The binder covered a largely hydrophobic stretch of FabZ from Flavobacteriaceae, where a helix lies between a run of strands and several surface loops.

The target sequence was: MNVFTKKITDKDFIGKLIPQKAPFVMVDKLLHFEEKKVVAGLTISEENIFSQNNKFTAPGLIEHMAQTVALYTGYQFFLKEEKAPIGYIGAIKKAEIFELPLVGTELKTTATILHDIMGVTLVAIETECDGKIIAASEMKTVLAN

The starting design, a 63-residue minibinder with two helices and an N-terminal loop, was: HEKEINKNAQLAKDMINILEGLKEFFEEAPEDDSDIIQQVEDALVKVRKLKRKVEAEEKAQGQ

Computed backbone of the complex, before any changes:
């Protein structure tokens, strides 16, 4: 029923949707949202703690994927006008890193909810750069309460 | 004030836990991912250092 019609690029608003704060923030855009799917973005900065040798590293990509899932939960609860519960990654089920993107490029990351049972969520995540999938993962996430 | 210190330390701890899980995943994989494992180890050093810096700054402000 909720229709997402316009990208959100306000960094202050995005920062309110996730628990992470500078310098640990690895998402800066909400590009799409629907019931079982979120799309997040990140402009890769040279100053990012996971940027090294003009590239964004594998730990940065995984952290960006994890924060994409956190952004889904944050926006979901924002729409309900409720405080989001604290969530964390219980397991990385799969991780594939095909290419490290250059500083200055834009990431587009799609997270798809495969199962969501009693606060345990299995999520499939794909990261694109320049229209090419550069990384993919599956994560099991847990809401604390 | 104490809640803010715990929140920042917890955020860094959560990031460390994710990175340690990633290291374990690639160490158990059959493929040679020594480059990725090294990136994760370097990232852990950075995040642990940042965590200590944040904790020290918050203690100094609380005194």
């Amino acid at each position: 029923m909720n229709v997402f019609t316009k990208k959100i690029t306000d960094k202050d608003f995005i920062g309110k949707l996730i628990p992470q704060k500078a310098p640990f923030v690895m998402v800066d855009k909400l590009l799409h949202f629907e019931e079982k799917k979120v799309v997040a973005g990140l402009t890769i900065s040279e100053e990012n703690i996971f940027s090294q040798n003009n590239k964004f590293t594998a730990p940065g990509l995984i952290e960006h994927m994890a924060q994409t899932v956190a952004l889904y939960t944050g926006y979901q609860f924002f729409l309900k006008e409720e405080k989001a519960p604290i969530g964390y990654i219980g397991a990385i089920k799969k991780a594939e890193i095909f290419e490290l993107p250059l500083v200055g490029t834009e990431l587009k990351t799609t997270a798809t909810i495969l199962h969501d049972i009693m606060g345990v969520t299995l999520v499939a995540i794909e990261t694109e750069c320049d229209g090419k999938i550069i990384a993919a993962s599956e994560m099991k996430t847990v809401l604390a309460n | 004030h104490e809640k803010e210190i715990n929140k920042n330390a917890q955020l860094a701890k959560d990031m460390i836990n994710i990175l340690e899980g990633l290291k374990e995943f690639f160490e158990e994989a059959p493929e040679d991912d020594s480059d990725i494992i090294q990136q994760v180890e370097d990232a852990l050093v950075k995040v642990r250092k940042l965590k200590r810096k944040v904790e020290a700054e918050e203690k100094a402000q609380g005194q």

All structures and binding effects described here, however plausible, were computed and not measured.

At the outset, the binder's first helix laid M15, I18, L19 and L22 across the target helix and its neighbours, while F25 and F26 reached the target strand around A95. The second helix covered target I49, F50, A58 and P59. Each trial altered the template, meaning the best design up to that point.

In trial 1, the predicted grip of the F26L and A43I variant loosened, and the template stayed as it was. Binder F26 had rested against target A95, and binder A43 against target F50 and P59. Isoleucine may have crowded a space suited to alanine, but the variant could not be placed reliably, and neither change was tested alone.

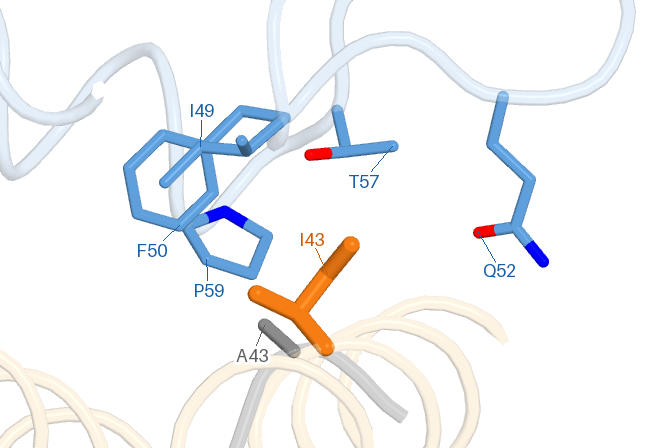
A43I near target F50 and P59, with the old side chain gray, the new one orange and target residues blue. Here and below, any dashes link polar atoms that lie close in one sampled model; the discussion ignores those that don't recur across predictions.

Given L22S and A43I in trial 2, the binder was expected to bind worse, and the pair was dropped. Binder L22 had touched target I62 and I92, a greasy patch that a small, polar serine would cover poorly. Again no dependable model emerged, and A43I, shared with the previous trial, remained a suspect too.

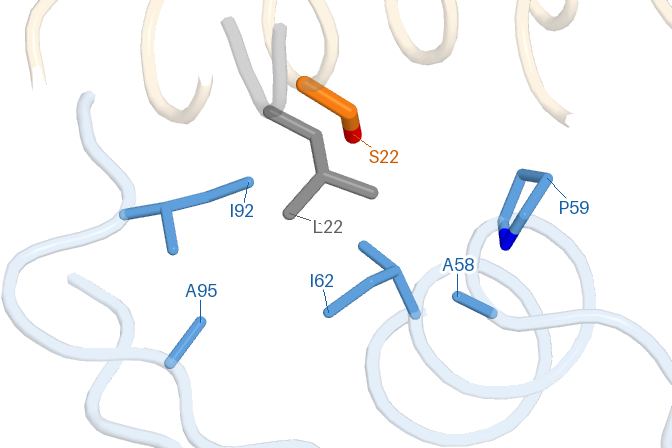
L22S with target P59, I62 and I92.

Introduced in trial 3, N6D and V40M were a large predicted improvement and entered the template. Binder V40 had only grazed target P59, whereas the longer methionine lay against both A58 and P59. Position 6 held no lasting contact before or after, so better packing at 40 was the likelier explanation, though it was not isolated. Binder F25 also gained target I92, and binder L11 moved from target P19 and Q20 to K21 and F24.

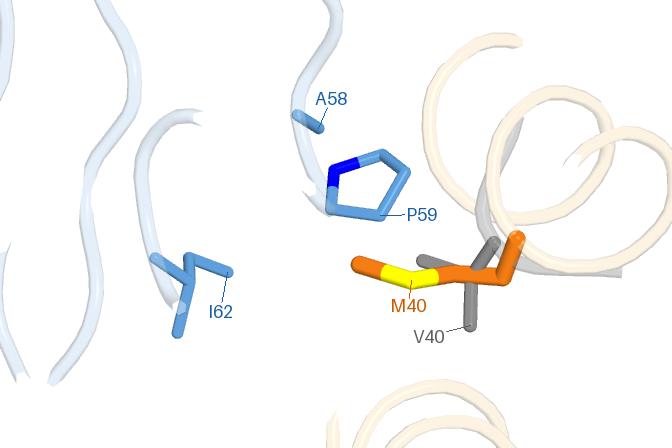
V40M beside target A58, P59 and I62.

Compared with that template, the binder carrying A12P and M40I in trial 4 showed a gain in predicted affinity, and both changes were kept. Proline retained alanine's contact with target F24 and may have steadied the start of the first helix, where its ring is easily accommodated. Isoleucine kept target P59 but gave up A58. Elsewhere, binder D42 gained a hydrogen bond to target Q52.

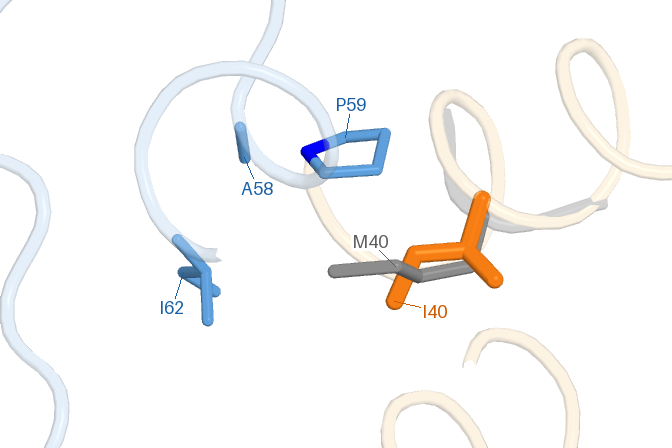
M40I beside target A58, P59 and I62.

With P12V and F25L made in trial 5, binding was predicted to be far poorer, and neither was retained. Valine still touched target F24, while leucine kept target K94 and A95 but lost I92. Losing the aromatic ring's broad surface, proline's rigidity or both could have accounted for the drop.

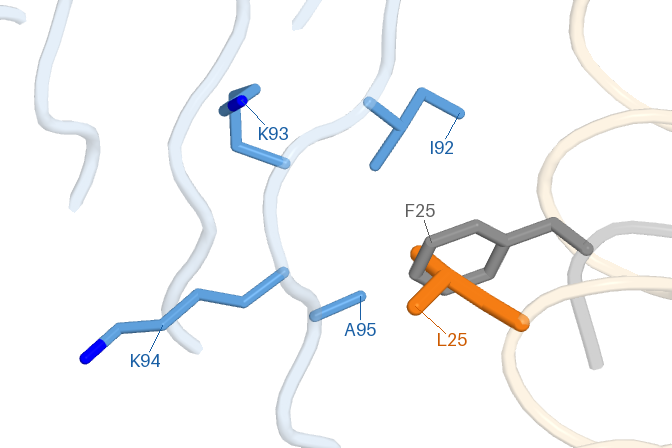
F25L along target I92, K93, K94 and A95.

In trial 6, the modelled grip of the F25L and F26Y variant loosened greatly, leaving the template unchanged. Leucine this time lost target A95. Tyrosine traded nonpolar contact with target I62 and A95 for a hydrogen bond to the A95 backbone, and the binder shifted, lifting its I36 off target A58 and I97. A second large loss involving F25L suggested that the ring at 25 mattered.

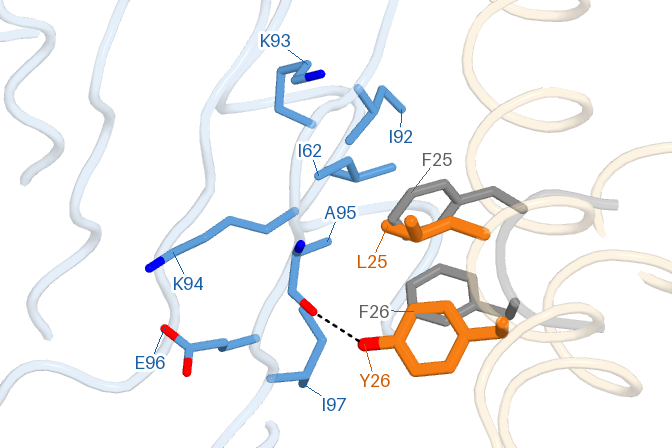
F25L and F26Y with target I62, I92, K94 and A95.

Given M15Q and L22Y in trial 7, the binder was expected to bind about as well as the template, which stayed. Glutamine kept target F24 and F50 but lost E63, while tyrosine kept target I62, added I92 and hydrogen-bonded to E63. The binder shifted, its E2 forming a salt bridge with target K140 and its K3 a backbone hydrogen bond with target I92. Binder L11 and D42 lost contacts, so gains and losses may have cancelled.

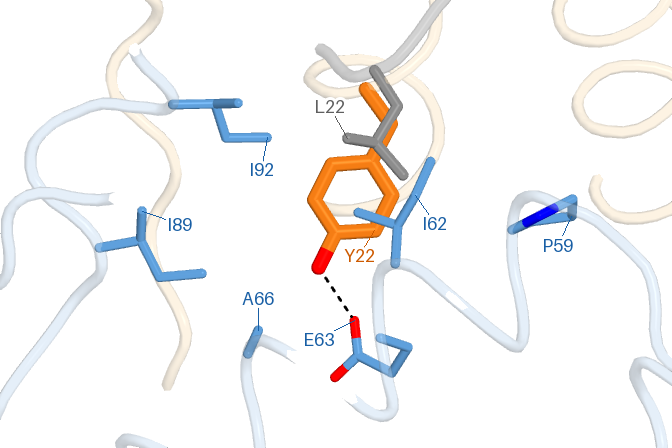
L22Y among target I62, E63 and I92.

Introduced in trial 8, M15H and I36K were a large setback for predicted binding and were discarded. In a shifted pose, histidine reached target Q20 and hydrogen-bonded to E63, but lost F50. Lysine still lay against target A58 and I97, bringing a charge to a nonpolar site. Either change could have been costly, since polar groups must shed water to enter an interface.

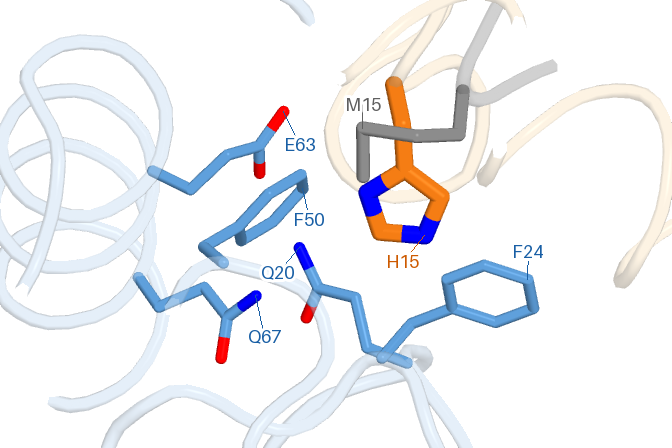
M15H with target Q20, F24, F50 and E63.

Against the template, the binder carrying F26W and Q39L in trial 9 showed a large loss of computed affinity and was set aside. Binder Q39 had touched target T57 and hydrogen-bonded to the backbone of target A58, which a leucine side chain cannot do. Tryptophan may also have been too bulky between target I62 and A95. No trustworthy structure was available to check either idea.

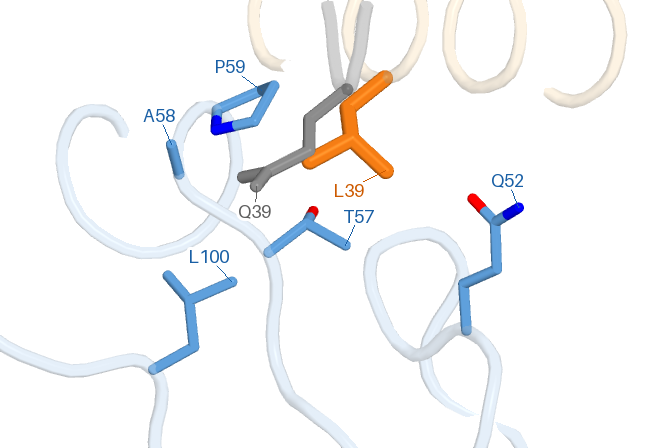
Q39L near target T57, A58 and P59.

With L11D and P12K made in trial 10, binding was likely to be much poorer by prediction, so the template held. Binder L11 had touched target K21 and F24, and binder P12 had also met F24. Neither charged replacement kept a stable contact, plausibly because the aromatic patch favored nonpolar partners. The binder shifted, and its distant F25, F26 and I36 lost contacts as well.

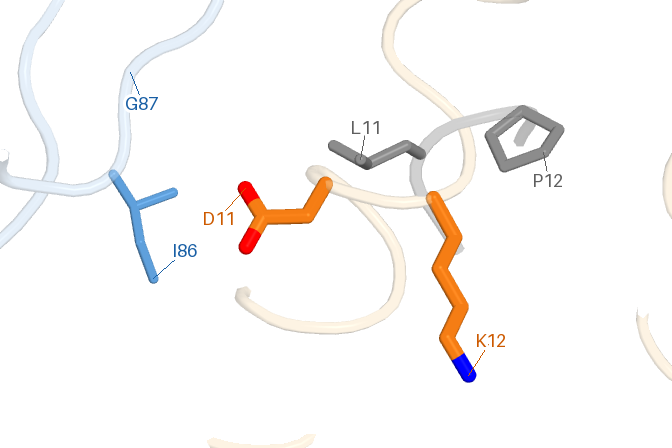
L11D and P12K near target I86 and G87, with the old binder laid onto the new pose.

In trial 11, the predicted grip of the M15W and L22V variant loosened sharply, and it was dropped. Tryptophan touched target Q20 and F24 but lost F50 and E63, while valine kept target I62 and added I92. The binder moved, its L11 and P12 both leaving target F24. As with histidine, a rigid ring at 15 may have fitted less well than a flexible chain.

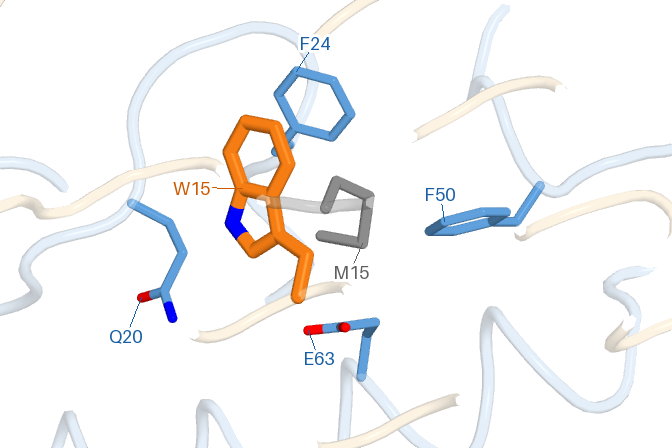
M15W with target Q20, F24, F50 and E63.

Given K7F and L11T in trial 12, the binder was expected to bind better, and it became the template. Binder K7 had had no settled partner, but in the shifted pose phenylalanine nestled against target I62, A66 and I89, with a backbone hydrogen bond to target Q20. Threonine only brushed target F24, and binder E2 gained a salt bridge to target K140. Hydrophobic anchoring of the loop probably outweighed the lost leucine contacts, though the changes were not separated.

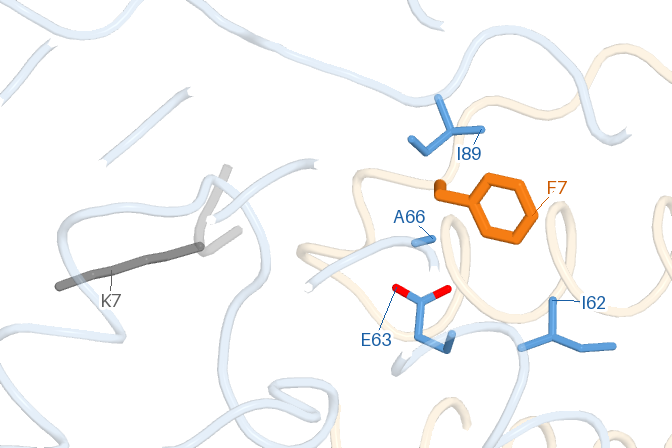
K7F among target I62, A66 and I89, with the old binder laid onto the new pose.

Introduced in trial 13, K3I and Q10T were a setback for predicted binding and were not kept. Position 3 retained its backbone hydrogen bond with target I92, and position 10 still touched target K21, so the direct contacts did not explain the result. The cost may have been indirect: binder F7 lost target I62, and binder E2 lost its close packing against target K140.

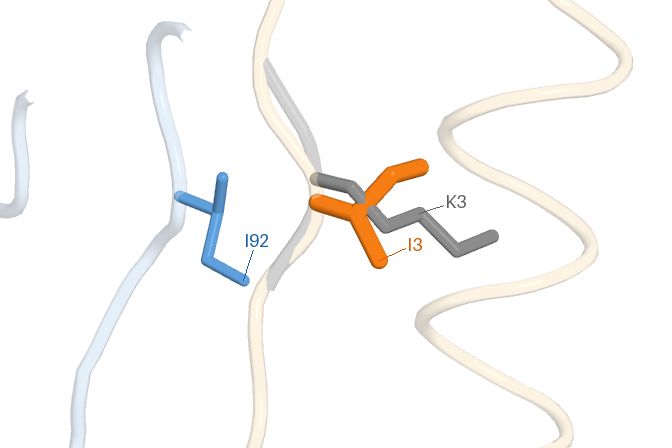
K3I beside target I92.

Compared with the template, the binder carrying E2L and N8D in trial 14 showed essentially no change in predicted affinity and was not adopted. Leucine kept target A91 and K93 but gave up the salt bridge to K140, while aspartate kept target P19 and lost Y88. The salt bridge therefore looked dispensable, as ion pairs open to water often are.

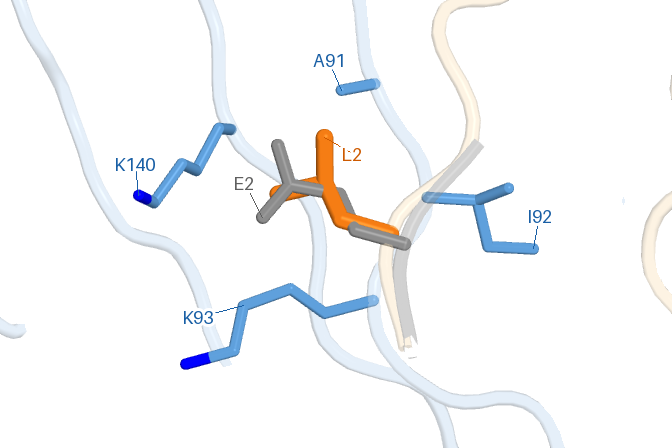
E2L with target A91, K93 and K140.

With K3F and F7L made in trial 15, binding was expected to be poorer, and the template remained. The backbone bond from position 3 to target I92 survived. Leucine kept target A66 and the bond to Q20 but no longer reached I62 or I89, suggesting that it underfilled the site. A cost from K3F could not be excluded.

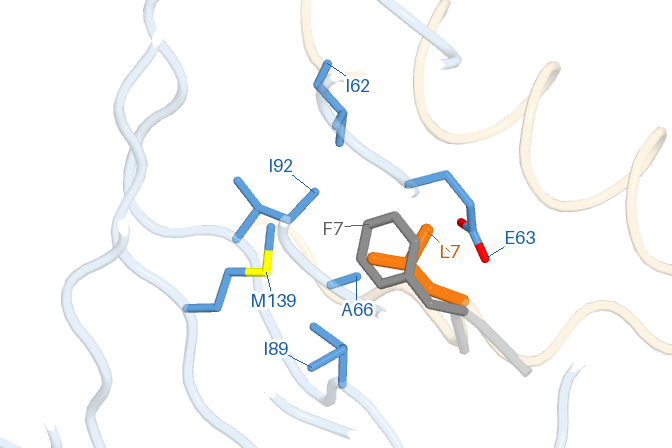
F7L among target I62, A66 and I89.

In trial 16, the modelled grip of the E28M and Q38R variant neither tightened nor loosened appreciably, and the changes were left out. Neither helix position engaged the target consistently before or after, which fitted the indifference to their altered charge.

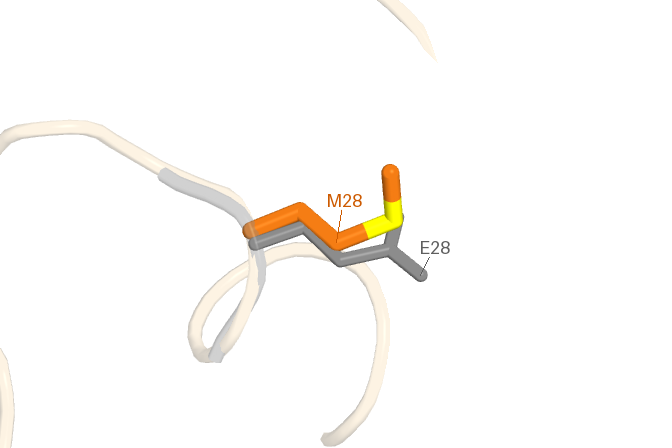
E28M, with no target residue close enough to be drawn.

Given K3Y and Q39R in trial 17, the binder was predicted to bind far worse, and the template stood. Tyrosine preserved the backbone bond with target I92, though binder E2 again lost packing against target K140. Arginine still touched target T57 but lost the hydrogen bond to the A58 backbone. That loss was a plausible cause, yet every variant replacing binder K3 had also fallen behind.

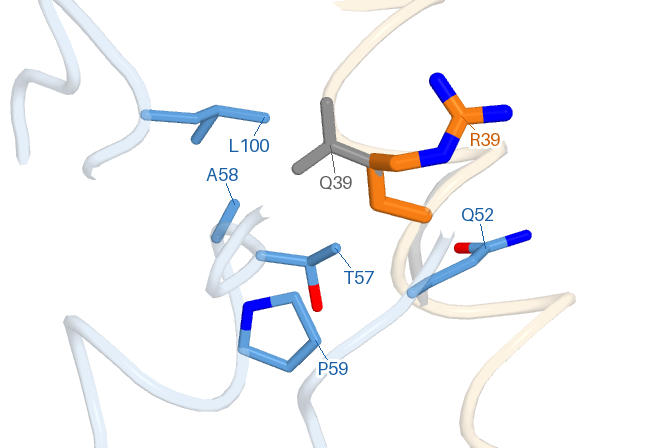
Q39R near target T57, A58 and P59.

The best design overall came from trial 12. It carried N6D, K7F, L11T, A12P and V40I relative to the start, and was predicted to bind far better, with a confidently modelled interface.

Its sequence was: HEKEIDFNAQTPKDMINILEGLKEFFEEAPEDDSDIIQQIEDALVKVRKLKRKVEAEEKAQGQ

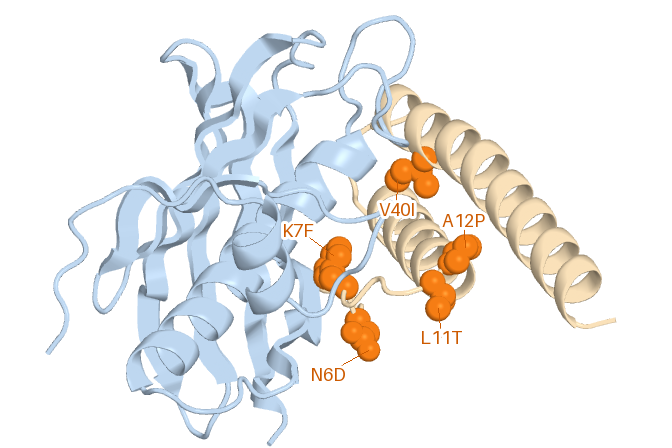
The whole final complex, with the target pale blue, the binder pale orange and side chains that differ from the start as orange spheres.

The predictions favored a binder that engaged this target with its N-terminal loop as well as both helices. Binder K3, I5 and A9 paired through their backbones with target I92, G90 and K21, and an aromatic ring at 7 filled the site formed by target I62, A66 and I89. On the first helix, the favored residues were proline at 12 against target F24, a flexible chain at 15 spanning target F24 and F50, sizeable hydrophobic groups at 19 and 22, and phenylalanines at 25 and 26 along the target strand. On the second, they were nonpolar side chains at 36 and 40 near target A58 and P59, a small residue at 43, and glutamine at 39 bonding to the target backbone. Binder D42 and K46 added hydrogen bonds to the neighbouring target loop.

The predictions disfavored variants with charges at binder positions 11, 12 or 36, rings at 15, smaller residues at 7, 22 or 25, extra bulk at 43, or replacements for K3, F26 or Q39. Because changes came in pairs, each of these was an inference. Positions 2, 8, 28 and 38 appeared tolerant, and a new hydrogen bond did not by itself improve predicted binding when hydrophobic contacts were lost alongside it.